Engineer: The target is a GCN5-related N-acetyltransferase: MSSIPTDSYPAQYESRLTLKNGRQVLLRPIRHTDGPLLVDLFNKISPDSIYFRFLRPLQSLPEAMVHRFTHVDYRTEFALVAAVEEDGKDAVIAVGRYGYNPDDEHTDFAIAVRDDWQRLGLGRALLRRVLEIGSEHGIRRFWSLIDVRNENMRRMLAELGYEVRYSLRDGLFHTEILV

The starting binder is: DEILELASRVLDEAAEEFGEGVEFTVIVRKRNGRYSLSFSLEPDDPDDEEKRRRAREFAERFREQLRELLRQ

This is the structural model for those sequences.
Amino acid sequence: MSSIPTDSYPAQYESRLTLKNGRQVLLRPIRHTDGPLLVDLFNKISPDSIYFRFLRPLQSLPEAMVHRFTHVDYRTEFALVAAVEEDGKDAVIAVGRYGYNPDDEHTDFAIAVRDDWQRLGLGRALLRRVLEIGSEHGIRRFWSLIDVRNENMRRMLAELGYEVRYSLRDGLFHTEILV
Amino acid sequence: DEILELASRVLDEAAEEFGEGVEFTVIVRKRNGRYSLSFSLEPDDPDDEEKRRRAREFAERFREQLRELLRQ
């Protein structure tokens, strides 16, 4: 199987998704130029959504994180965004990603959905697609730390249909998805 | 789905009751279109007899609920 070249944008992963309420979004890979759109997303999610994504309160998205999240090889690090047009401009309303962490040798996953777009099936669809793409690249285990109060994430994971393992430590579920 | 609802309750109640000092593992799996659930609790301190007793009682309570669901 030939590998996708580093930094080559994988346009084959673009698709359109119709949500439960009939609204449509574009699902597409992250681009290295999406930094401003990720900052816009961060500025429009609630403090609770920020906490559940990062497990700490953040006032702003650090430049190093923005760079890391947008500059991926589309194999061991990957992100899929949900994009819409708002007031004549592109807006990112959700991001799902995975990334290999060499320190613990885990591939971590994360997802964030703008609060006014939640509970429409977007988060589950986005996460499923991200995990499928990672599986196509040979990744079989995905990890995350999930606050025990994050009921929405647990429901989303349970509905995906993969094997999910939760280990409880220090108020966090150490979570593994096996694909 | 009743198995998924039980899994959610196990996770919620374990987090509420044990928060720390217990390694609690829950495995949710889908096979042949059906969900299954298994779990275990291991207190960090083997000499904490009260926490060990509570962990065993917790586990047995939910295993009984799981067995009842599987009879259906």
């Amino acid at each position: 199987m030939s590998s996708i070249p580093t930094d080559s944008y994988p346009a084959q992963y673009e698709s359109r998704l119709t949500l439960k309420n009939g609204r449509q979004v574009l699902l597409r890979p992250i681009r290295h130029t999406d930094g401003p759109l990720l900052v816009d997303l961060f500025n429009k999610i609630s403090p609770d959504s920020i906490y559940f994504r990062f497990l700490r309160p953040l006032q702003s998205l650090p430049e190093a994180m923005v760079h890391r999240f947008t500059h991926v090889d589309y194999r061991t690090e990957f992100a899929l965004v949900a994009a819409v047009e708002e007031d004549g401009k592109d807006a990112v309303i959700a991001v799902g990603r995975y990334g290999y962490n060499p320190d613990d040798e885990h591939t971590d996953f994360a997802i964030a959905v703008r609060d006014d777009w939640q509970r429409l099936g977007l988060g589950r669809a986005l996460l499923r697609r991200v995990l499928e793409i990672g599986s196509e690249h040979g990744i079989r285990r995905f990890w995350s730390l999930i606050d025990v109060r994050n009921e929405n994430m647990r429901r989303m994971l349970a509905e995906l249909g993969y094997e999910v393992r939760y280990s409880l430590r220090d108020g966090l579920f150490h979570t593994e998805i096996l694909v | 789905d009743e198995i998924l609802e039980l899994a959610s309750r196990v996770l919620d109640e374990a987090a509420e009751e044990f928060g720390e000092g217990v390694e609690f593992t829950v495995i949710v799996r889908k096979r042949n279109g059906r969900y299954s659930l298994s779990f275990s609790l291991e207190p960090d301190d083997p000499d904490d007899e009260e926490k060990r007793r509570r962990a065993r009682e917790f586990a047995e309570r939910f295993r009984e609920q799981l067995r009842e669901l599987l009879r259906q």

Analyst: All structures and outcomes here are a model's predictions, plausible but not verified by measurement.

Engineer: What does S8W+L11Y do? In the binder's first helix, Ser8 grazes target Arg154, while Leu11 rests against target Arg154, Tyr166 and Phe173.

Analyst: It is predicted to be damaging. No reliable pose emerges, perhaps because two larger rings crowd this helix face.

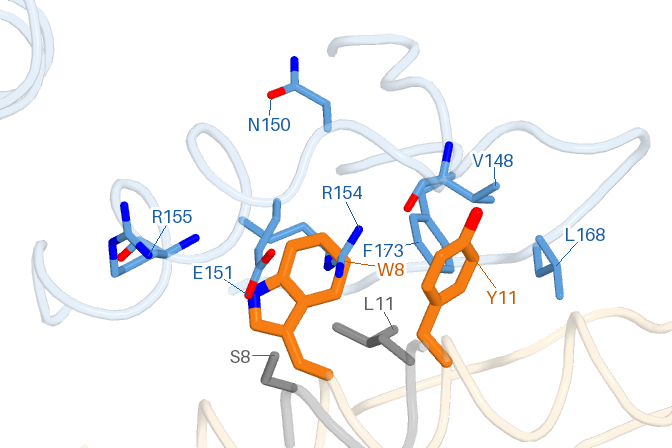
S8W+L11Y is overlaid on the earlier pose, with old side chains gray, new ones orange, and target residues, including Arg154 and Phe173, blue. In every panel, a dashed line is a polar contact in that particular model; only those that persist from model to model count as bonds in the text.

Engineer: And D12N+V28I? Binder Asp12 forms a salt bridge with target Arg154 near Glu151; Val28, on the binder's first strand, pairs backbones with target Val164.

Analyst: This mutant is predicted to be beneficial and becomes the parent sequence. Asn12 hydrogen-bonds to both Glu151 and Arg154, and Ile28 keeps the pairing. Removing repulsion from Glu151 may help, though neither swap is isolated.

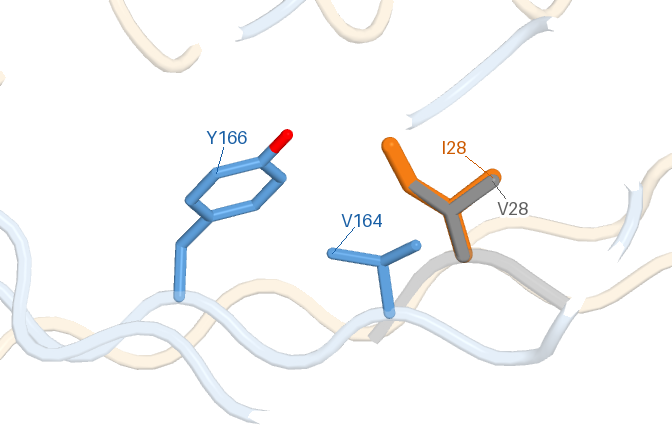
V28I is shown with target Val164 and Tyr166.

Engineer: What about L11V+N12D+I27D? Besides changing binder Leu11 and Asn12 around target Arg154, it replaces Ile27, which lies against target Glu163 and Arg165.

Analyst: It is predicted to be very harmful, with no dependable placement. Valine may underfill Leu11's site, while the aspartates could repel target Glu151 and Glu163.

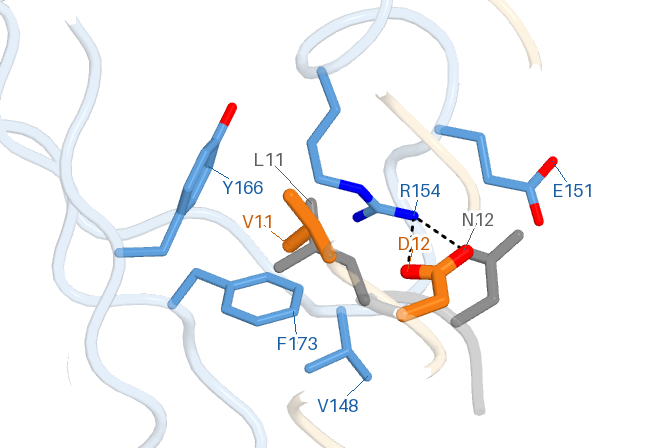
L11V+N12D appears with target Glu151, Arg154, Tyr166 and Phe173.

Engineer: How does A14V+I27W fare? Binder Ala14 brushes target Leu168, and Ile27 spans target Glu163 and Arg165.

Analyst: The pair is predicted to be deleterious. Val14 makes only glancing contacts. Trp27 hydrogen-bonds to Glu163 but leaves Arg165 to binder Thr25, and binder Phe24 loses its packing against Leu168. Those losses may outweigh the new bond.

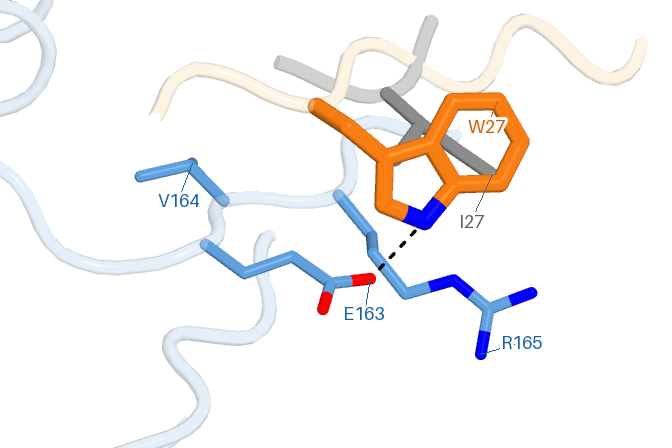
I27W is drawn beside target Glu163 and Arg165.

Engineer: And S8N+V26F+K30V? Binder Ser8 now lacks a steady partner, Val26 pairs backbones with target Tyr166, and Lys30 touches target Gly161.

Analyst: This is predicted to be advantageous and becomes the parent sequence. Asn8 hydrogen-bonds to target Arg154, Phe26 adds packing against Tyr166 to the backbone bond, and Val30 still touches Gly161. Binder Leu4 also meets target Ala158. Aromatic packing plausibly helps, but the swaps share the credit.

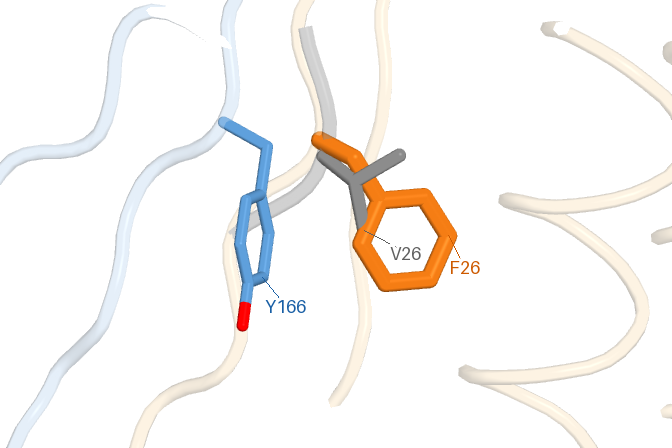
V26F is shown beside target Tyr166.

Engineer: What of F26V+I28D+E68Q? Binder Phe26 and Ile28 pair with target Tyr166 and Val164; Glu68, in the binder's second helix, has no lasting contact.

Analyst: The prediction is severely damaging, without a trustworthy pose. Losing the ring and placing a charge beside hydrophobic Val164 could both undermine the pairing.

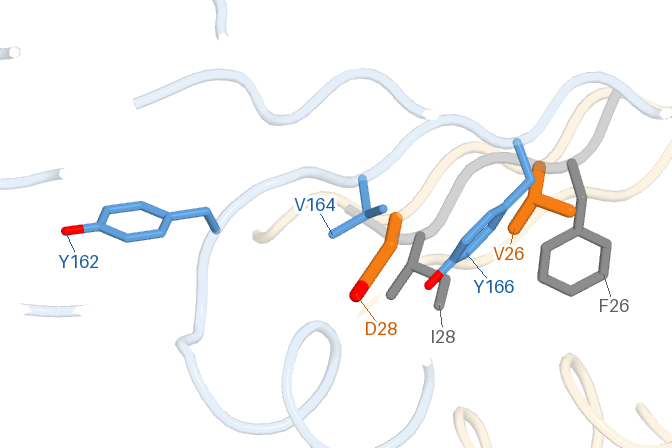
F26V+I28D is overlaid on the earlier pose near target Tyr162, Val164 and Tyr166.

Engineer: And N12V+V22L? Binder Asn12 bonds to target Glu151 and Arg154, while binder Val22 has no regular target partner.

Analyst: These are predicted to be strongly deleterious, and the placement becomes uncertain. Valine's side chain cannot hydrogen-bond, so it probably suits that charged patch poorly.

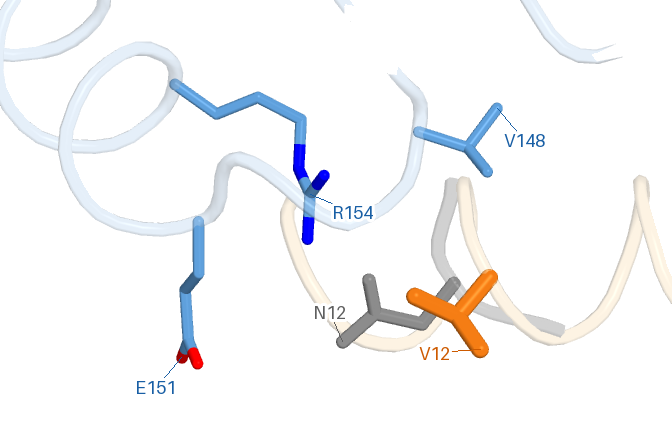
N12V appears with target Val148, Glu151 and Arg154.

Engineer: What about A15L+F18V+Y35Q? Binder Ala15 sits against target Val148, Phe18 skims target Leu168, and Tyr35 hydrogen-bonds to the backbone of target Ala158.

Analyst: The mutant is predicted to be very harmful, with no convincing pose. Leucine may overfill alanine's space, and the two lost rings may have supported the fold or interface.

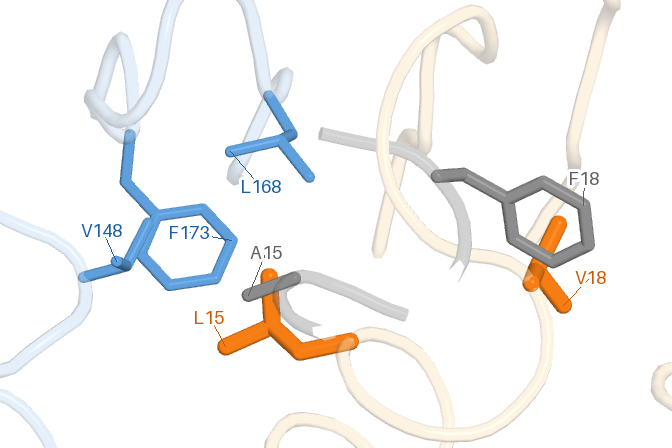
A15L+F18V is drawn with target Val148, Leu168 and Phe173.

Engineer: And L11A+A14L? Binder Leu11 nestles among target Arg154, Tyr166 and Phe173, while Ala14 just reaches target Leu168.

Analyst: Together they are predicted to be highly damaging. No pose is reliable. Alanine probably leaves a hydrophobic gap that leucine one turn away cannot fill.

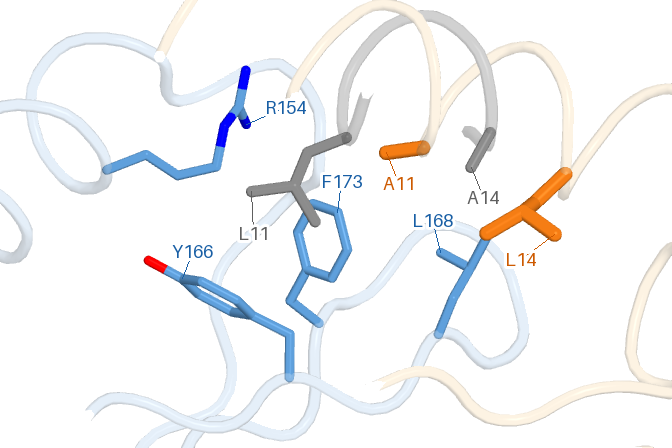
L11A+A14L appears with target Arg154, Tyr166, Leu168 and Phe173.

Engineer: What does T25V+F26V do? Binder Thr25 leans on target Arg165, and Phe26 on target Tyr166.

Analyst: It is predicted to be strongly deleterious. Val25 only grazes the target strand, and Val26 keeps the backbone bond without the packing. Pairing alone seems a poor substitute for close side-chain contact.

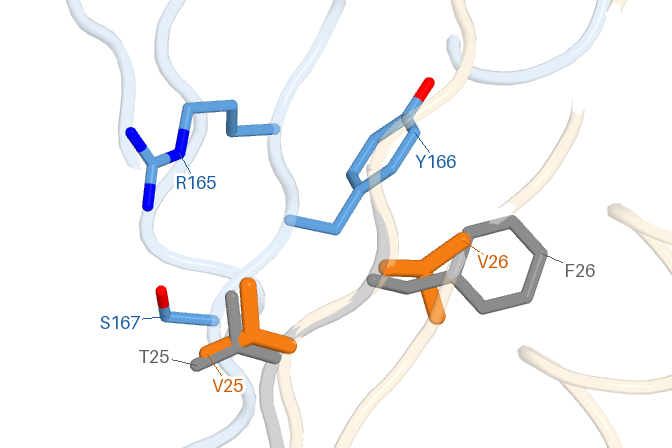
T25V+F26V is shown along target Arg165, Tyr166 and Ser167.

Engineer: How about N12Y+F26Q? Binder Asn12 links target Glu151 and Arg154, and Phe26 lies against target Tyr166.

Analyst: A very harmful effect is predicted. Both new residues merely brush the target, and binder Phe24 loses its backbone bond and packing with target Leu168. Gains elsewhere, including a salt bridge from binder Glu5 to target Arg155, apparently cannot compensate.

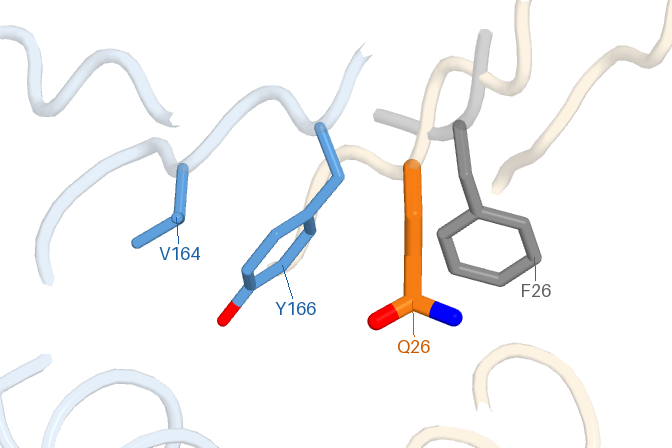
F26Q appears beside target Val164 and Tyr166.

Engineer: And F24I+I27L? Binder Phe24 pairs with and rests on target Leu168; Ile27 contacts target Glu163 and Arg165.

Analyst: This is predicted to be severely damaging. The binder shifts: Ile24 pairs with target Tyr166, Leu27 keeps only Glu163, and binder Phe26 and Ile28 lose their backbone bonds. The ring and the strand-favoring isoleucine may help keep the strands aligned.

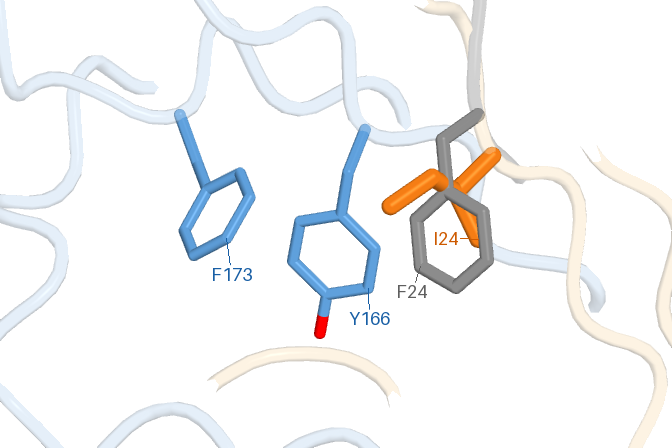
F24I is shown near target Tyr166 and Phe173, with the old binder overlaid on the new pose.

Engineer: What about S38P+L70E? Neither binder residue, Ser38 in a loop or Leu70 in the second helix, steadily touches the target.

Analyst: The mutant is predicted to be helpful and becomes the parent sequence. Neither new residue makes steady contact. Binder Phe24 gains packing with target Phe173, and Thr25 with target Ser167, while binder Asn8, Val30 and Tyr35 lose contacts. These exchanges do not clearly explain the gain.

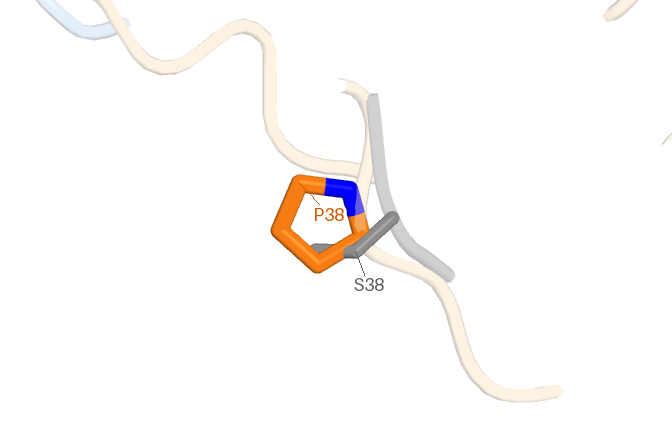
S38P is shown with no target residue close enough to draw.

Engineer: And F26V+L41I? Binder Phe26 rests on target Tyr166; Leu41, in the binder's third strand, has no stable target contact.

Analyst: It is predicted to be very harmful. Val26 retains only the backbone bond, Ile41 adds no contact, and binder Phe24, Thr25 and Arg29 lose packing. Despite new hydrogen bonds elsewhere, the strand seems less snug.

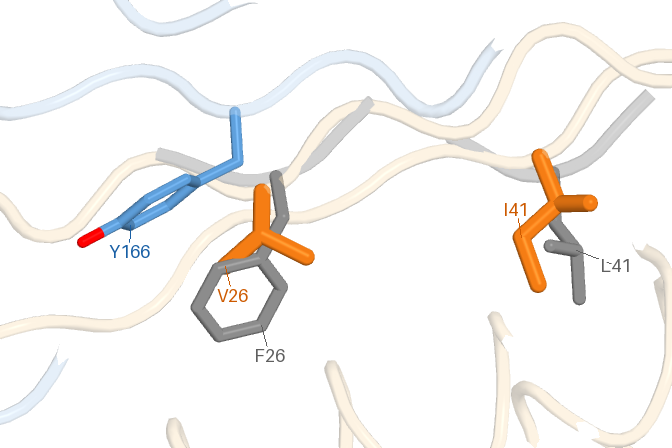
F26V+L41I is drawn with target Tyr166.

Engineer: What of N12D+G19P+L69I? Binder Asn12 bonds to target Glu151 and Arg154, Gly19 skims target Asp170 and Gly171, and binder Leu69 lacks steady contact.

Analyst: The combination is predicted to be highly deleterious. Asp12 regains the Arg154 salt bridge but brings negative charge beside Glu151. Neither Pro19 nor Ile69 holds a target contact. Repulsion or proline straining the loop could be responsible.

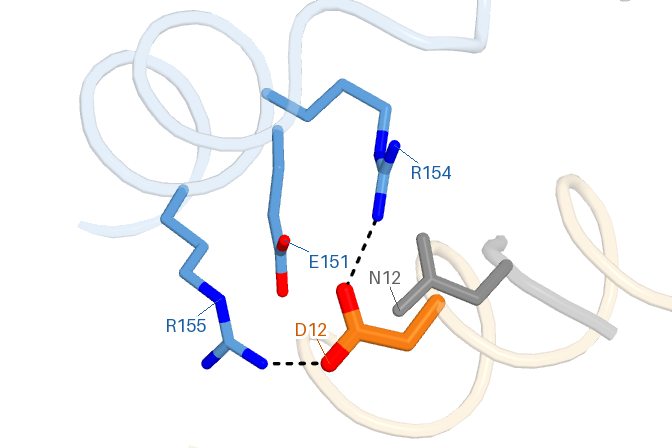
N12D appears with target Glu151, Arg154 and Arg155.

Engineer: How does F26V+P43A fare? Binder Phe26 meets target Tyr166, while Pro43, on the binder's third strand, has no consistent partner.

Analyst: It is predicted to be greatly damaging. Ala43 makes no steady contact, and Val26 pairs without packing. Binder Asn8 regains its bond to target Arg154, apparently too little to offset the losses.

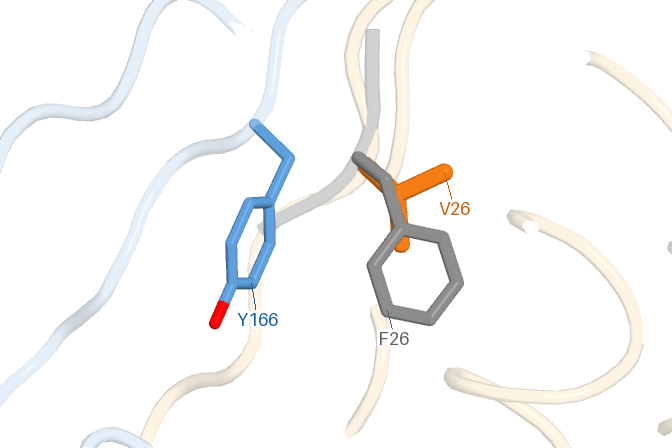
F26V is shown next to target Tyr166.

Engineer: And F26V+Q65L? Binder Phe26 lies on target Tyr166; Gln65, in the binder's second helix, has no lasting contact.

Analyst: This is predicted to be strongly harmful. Leu65 adds no contact, Val26 keeps just its backbone bond, and packing thins along the strand. F26V never occurs alone, but its poor showing with varied partners points to the lost ring.

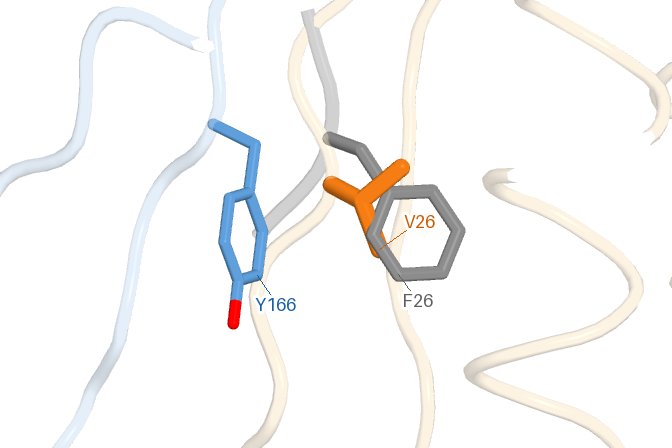
F26V appears alongside target Tyr166.

Engineer: Which design is best overall?

Analyst: The one carrying S8N+D12N+V26F+V28I+K30V+S38P+L70E, a set predicted to be highly advantageous over the start, with a confidently modelled interface: DEILELANRVLNEAAEEFGEGVEFTFIIRVRNGRYSLPFSLEPDDPDDEEKRRRAREFAERFREQLRELERQ

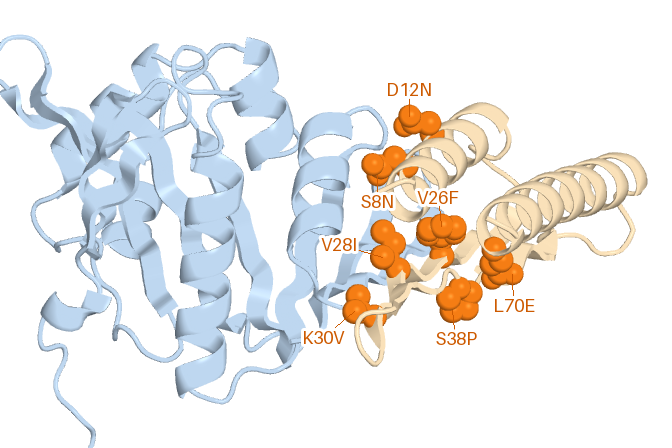
The whole complex shows the target in pale blue, the binder in pale orange, and side chains changed from the start as orange spheres.

Engineer: What does this target want from a binder?

Analyst: The predictions favor a strand whose positions 24, 26 and 28 pair backbones with target Leu168, Tyr166 and Val164. Phenylalanine at 26 has the strongest support. Phenylalanine at 24 and isoleucines at 27 and 28 are also favored, though every mutant combines swaps.

On the binder helix, they favor leucine at 11 against target Arg154, Tyr166 and Phe173, a neutral hydrogen-bonding asparagine at 12 for target Glu151 and Arg154, and a small alanine at 15 beside target Val148.

They disfavor mutants that shrink binder positions 11 or 26, add bulk at 11, 14, 15 or 27, or put aspartate at 12, 27 or 28.